Interviewer: How does a small protein grip a site that mixes a strand's backbone hydrogen-bonding groups with greasy methionines and charged side chains? The target is malonyl-[acyl-carrier protein] O-methyltransferase from Pseudomonadota.

Its sequence: MAAGDDYRIDRRAVRRNCRRHAASAVGGEAVVREVAARMDERLDYIRLAAQRILDLGCGTGADRARLQSRYRDARIVGADACPALLDAGRRGGLLARLLGGRSPVVAADALALPFRRASFDMVWSNLMLQWLDDPAPALAEIHRVLEVDGMVMFSTLGPDSLKELRRAFPENAVHRFIDMHDIGDALVRAGFGDPVMDMQMLTVTYADATALLAELRGGGNANARADRPRGLTGTRAWRARLERLEDSRRDGVLPVTLELVFGHAWKQPPKTDERGHPVIRFHPARP

The starting 85-residue minibinder: MKVRIYLIPKGSLVSMKKLKEMEPLEEIEVKNGKSEELKEVAKDFAKKKGLKLDDNLSINPMILDDDGEPLYNVILRVDSVLKID

Predicted structure:
């Protein structure tokens, strides 16, 4: 079950927020880079020699160098629903061009990927799933584009994320997030085998409320809920919200809680053929 | 619903296949298996057993289906901080 039946994301607002992210230039991705490093650390415990990788929700392509370093011979394809982020990544500095050309990128909706089934042996998705009000269709597409014995590795946010903002701002001003149990159930329902749900609380600290809000807006994390406030916020109401946010200050910094949810799961061989009959597996005879 | 409790040293390979081969510490009943409940279960279990949860040791609940078969594994890590300048 998704995060509440009445919770909806406005896709036009998501696109608007991503265009602001792209326009605010490079450097607003510290959390994305930190989470990628933690995803990468978990790969140390997973035996996979990935050769064809989809970076789903790739944004500016911040994770490409990390993936290429771990899987030196892999072909990496980036996909993101936001053309402006893809363009911003391709306009990246001279060093990226000197390191041997451009990574392939495709503007794509995670709910309807433009790839044939069994195209990749790994899907990597860093902080993308939380932008969907229901992850099940995206998980089905990820499963379809993975080959048998391929793996998805992803990160997302759980329900305790942004609790400081929920205390300071109206209920409809802050995103909701799906519990790792429900994501785990969705992986099983999508046909993945041996899922692992890995949770770690992360406190991100900021110097002040202005820096915090600028980072969230500059990173494309502005409110995209369908029921979000649409009117102008008066100066007094805005000040009151900032004062409540400042009440969270501890040891000179403002904390923001992220419940990081890392997941990985495998595409298993089908148990039946395309007509629904059981597949009989034979062990090769020993010589 | 039922969960199997595993104690996992840091650096161990943590796959569901590996866990199915290991002996669980305990099998318990939980209400809904949501993250808040599982965090409380892990905390209570650590206290009951006199364990210090840190970077070297985690308590991992494995979720079971109605037939008692493994569905997926849960790993609960220690909290962390990132400072933005």

Designer: The binder lays two strands along target residues Pro195 to Thr205, pairing backbone with backbone. All structures and binding effects here are computed judgments of a modelled interface, not measurements.

Interviewer: What does L82K do in the binder's fifth strand?

Designer: Predicted affinity is about the same. Lysine gives up leucine's contact with target Val31, adds a salt bridge to target Glu34 and keeps the backbone pairing. Binder Lys20 also loses its bridge to target Asp194, so gains and losses may cancel. The starting design remains the incumbent.

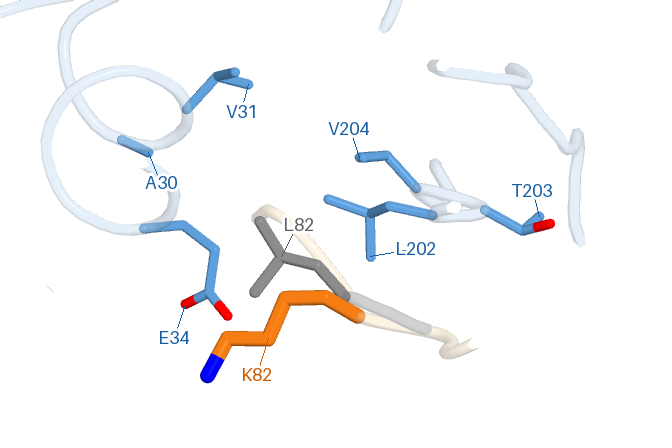
L82K near target Val31 and Glu34, with the old side chain gray, the new one orange and target residues blue. These views use one predicted model apiece and draw its polar contacts as dashes; only those that persist from model to model count as bonds in the text.

Interviewer: And L76Q, in the fourth strand?

Designer: That variant comes out far behind in the prediction. Leucine rests against target Met199, a hydrophobic match that polar glutamine probably spoils. The variant has no reliable pose, so its contacts are unknown.

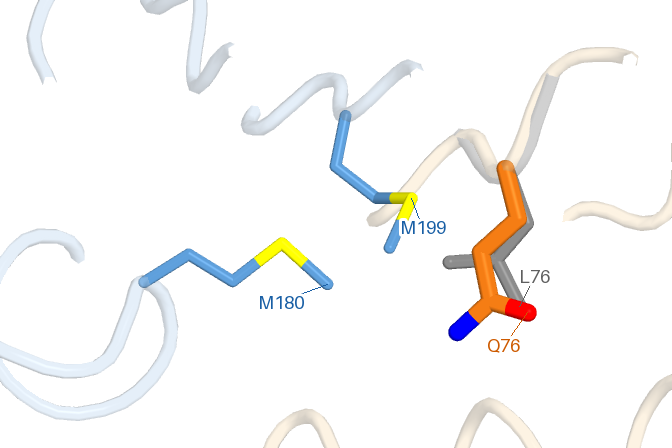
L76Q beside target Met180 and Met199.

Interviewer: What about R77Q, in the adjoining loop?

Designer: It is predicted to bind more weakly. Glutamine keeps the backbone bond to target Met199 and removes a like-charge encounter with target Arg42, but loses the salt bridge to target Asp198. That attraction seems to outweigh the repulsion, though other contacts shift too.

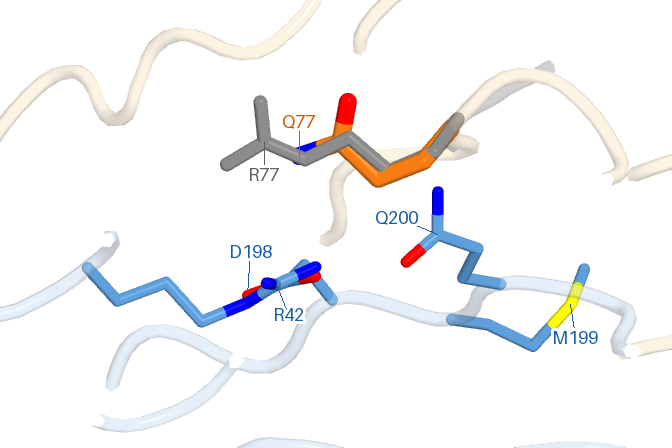
R77Q among target Arg42, Asp198, Met199 and Gln200.

Interviewer: How does the loop mutation K34R fare?

Designer: Predicted affinity is higher, making this the incumbent. Like lysine, arginine lies against target Asp179 and His181 and bridges to Asp182. Its broader charged group may suit this acidic patch better, although the unchanged contacts don't establish that.

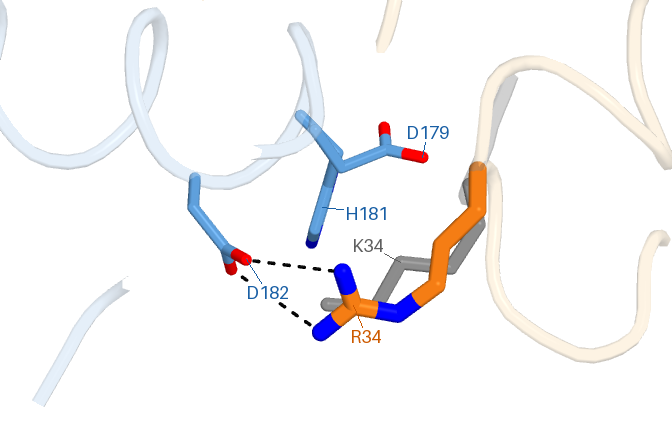
K34R with target Asp179, His181 and Asp182.

Interviewer: What happens with N73F, in the fourth strand?

Designer: The predicted effect is strongly negative. Asparagine's backbone pairs with target Pro195 and Met197, and a bulky ring might obstruct that pairing. This is conjecture, since the variant cannot be placed with confidence.

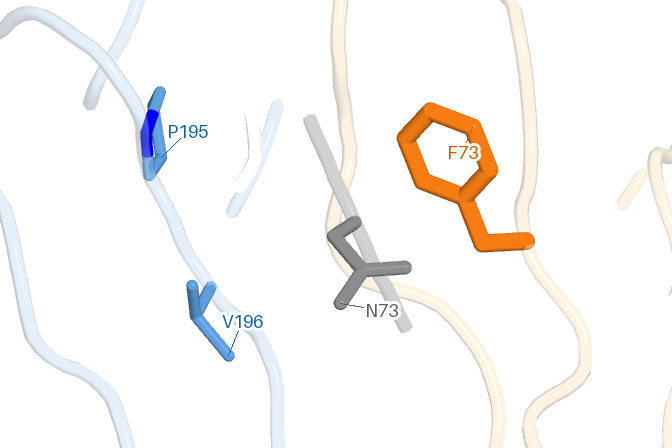
N73F laid onto the earlier design's pose, near target Pro195 and Val196.

Interviewer: And R34M, back in the loop?

Designer: It comes out behind in the prediction, so arginine stays. Methionine still touches target Asp179 and His181 but cannot form the bridge to Asp182. Taken with lysine's result, this suggests that both positive charge and its shape matter here.

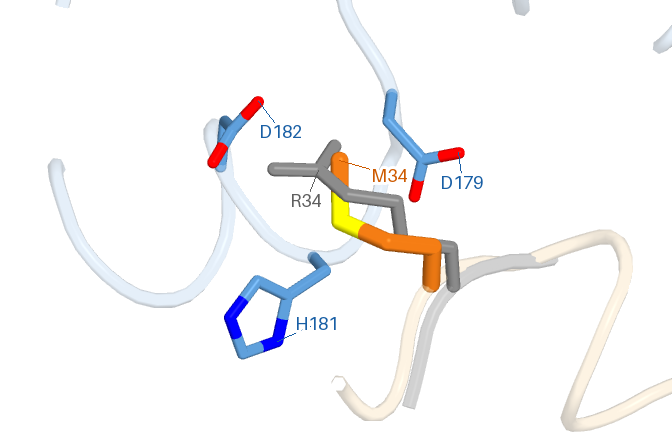
R34M with target Asp179, His181 and Asp182.

Interviewer: What does L13D do in its loop?

Designer: This variant is predicted to bind more tightly and becomes the incumbent. Leucine leans on target Tyr45 and Ile46, whereas aspartate has no lasting target partner. A charged residue is generally comfortable in water, but the contacts don't explain the gain.

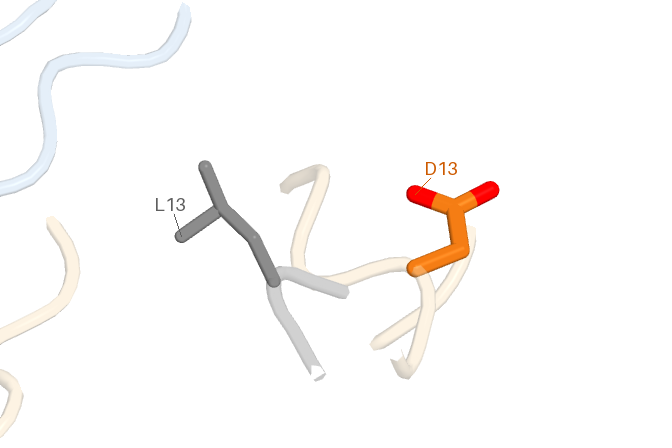
L13D, with the old binder laid onto the new pose.

Interviewer: How about M16Q, in the first helix?

Designer: The prediction is essentially unchanged, and methionine stays. Both residues touch target Asp194. Glutamine adds a hydrogen bond to it through the backbone, with no evident benefit.

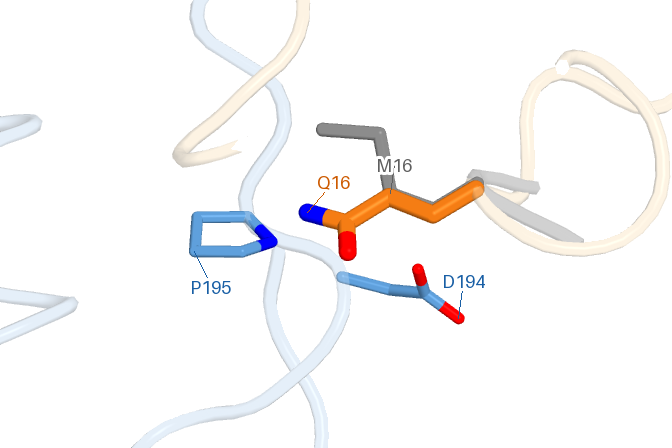
M16Q near target Asp194 and Pro195.

Interviewer: And G33R, another loop position?

Designer: It comes out level in the prediction and isn't kept. Glycine only grazes target His181, while arginine rests on it and bridges to target Asp185. However, binder Arg34 loses its salt bridge, and binder Met1 and Tyr72 each lose an interaction with that histidine, perhaps an even trade.

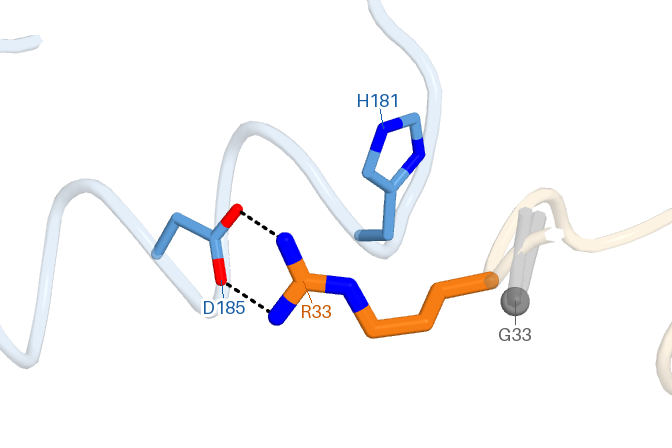
G33R beside target His181 and Asp185.

Interviewer: What comes of A46L, in the second helix?

Designer: The predicted effect is positive, and the mutation joins the incumbent. Neither residue steadily touches the target. Elsewhere, binder Lys39 gains a salt bridge to target Glu259, and binder Arg77 shifts its packing from target Met199 to Arg42. The larger leucine may act indirectly, adjusting how the helix sits within the binder.

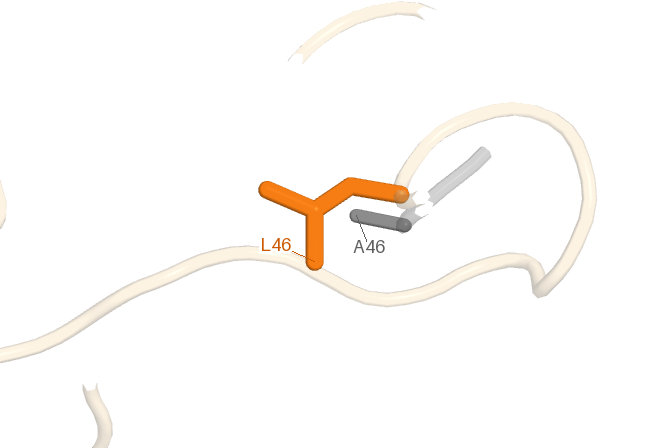
A46L in the binder.

Interviewer: What about D79E, in the loop before the fifth strand?

Designer: Predicted affinity holds steady, so aspartate remains. Either acid lies against target Met201, and the extra length finds no new partner. Elsewhere, some packing is gained and some hydrogen bonding lost.

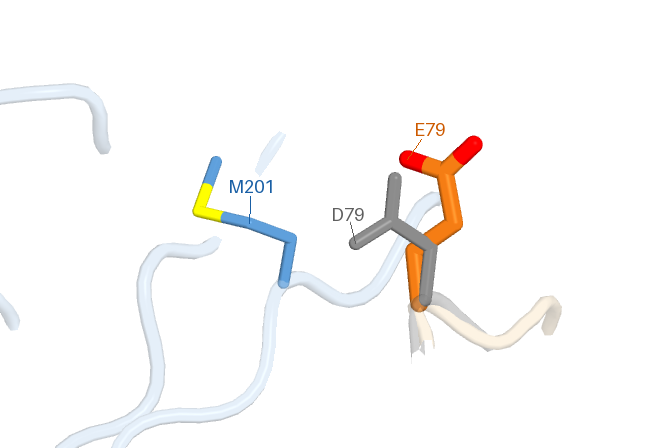
D79E beside target Met201.

Interviewer: And the loop mutation K10L?

Designer: The predicted effect is neutral, and lysine is retained. Leucine loses the salt bridge to target Glu41 and merely brushes target Tyr45, which lysine rests against. Those contacts apparently contribute little.

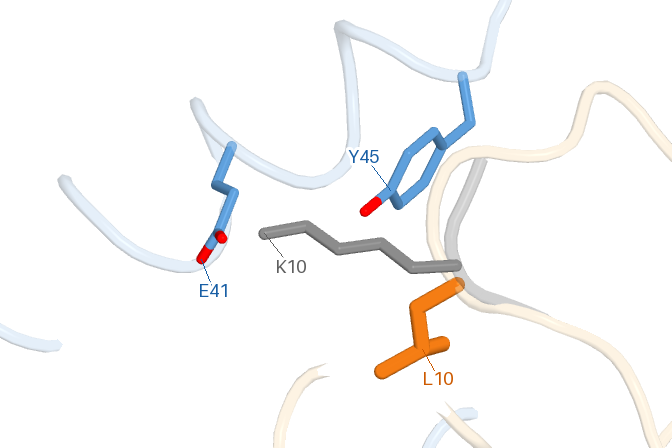
K10L near target Glu41 and Tyr45.

Interviewer: Returning to the fifth strand, what does L82I do?

Designer: It roughly ties with the incumbent in the prediction, so leucine stays. Isoleucine exchanges contact with target Val31 for Leu202 and preserves the pairing with target Thr203 and Thr205. Since lysine is tolerated too, the backbone probably matters more than the side chain here.

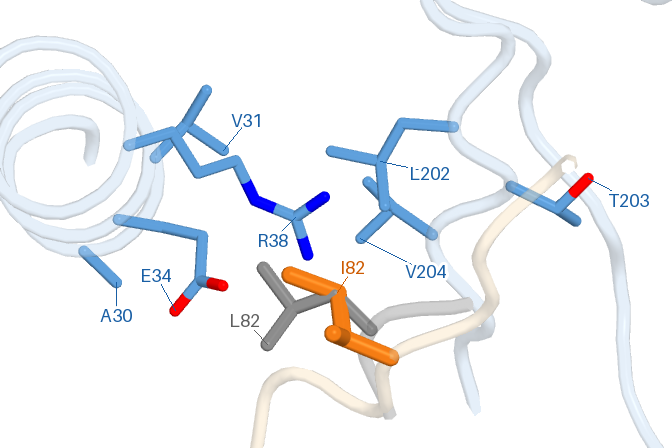
L82I among target Val31, Glu34, Leu202 and Val204.

Interviewer: How does G11N fare in its loop?

Designer: Predicted binding is much the same, and glycine stays. Asparagine turns a glancing contact with target Tyr45 into packing and a hydrogen bond, but binder Lys10 loses its contact with that ring, possibly offsetting the gain.

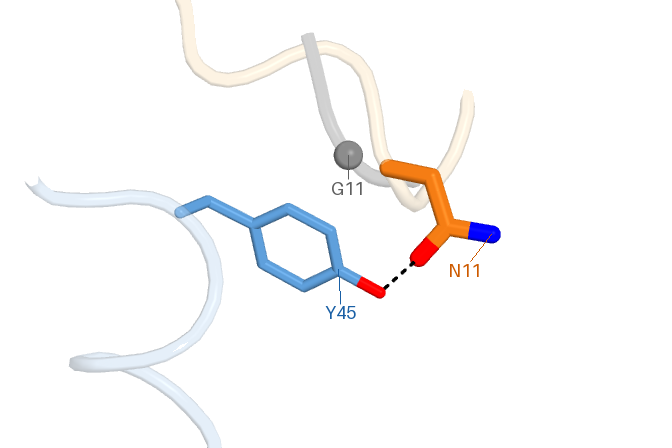
G11N beside target Tyr45.

Interviewer: Which design is best overall?

Designer: The one carrying L13D+K34R+A46L, which comes out far ahead of the start in the prediction, with a confidently modelled interface.

Its sequence: MKVRIYLIPKGSDVSMKKLKEMEPLEEIEVKNGRSEELKEVAKDFLKKKGLKLDDNLSINPMILDDDGEPLYNVILRVDSVLKID

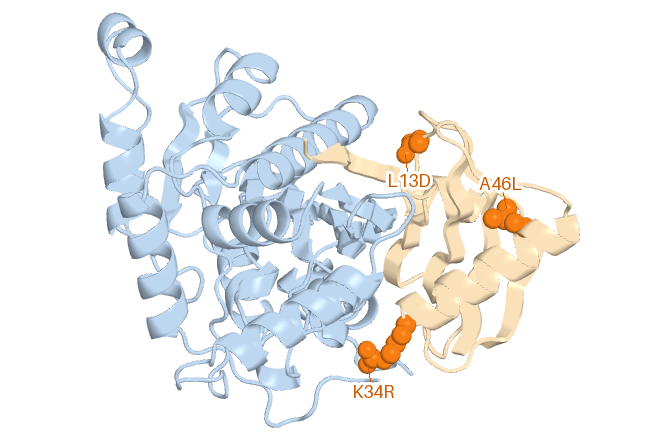
The final complex, with the target pale blue, the binder pale orange and side chains that differ from the start as orange spheres.

Interviewer: So what does this target want from a binder?

Designer: The predictions favor extended backbone pairing with its strand, supplied by binder positions 73, 75, 77, 80, 82 and 84. Along that stretch, they favor hydrophobic leucine at 76 against target Met199, compact asparagine at 73, and arginine at 77 facing target Asp198. At binder position 34, beside target Asp182, they prefer arginine to lysine or methionine. Aspartate at 13 and leucine at 46 are also favored, without steady target contact.

They argue most strongly against polar glutamine at 76 or a bulky ring at 73, and also against removing the positive charge at 34 or 77. Position 82 is tolerant, and added polar contacts at 11, 16 or 33 bring no predicted gain, so a new contact should be weighed against whatever it displaces.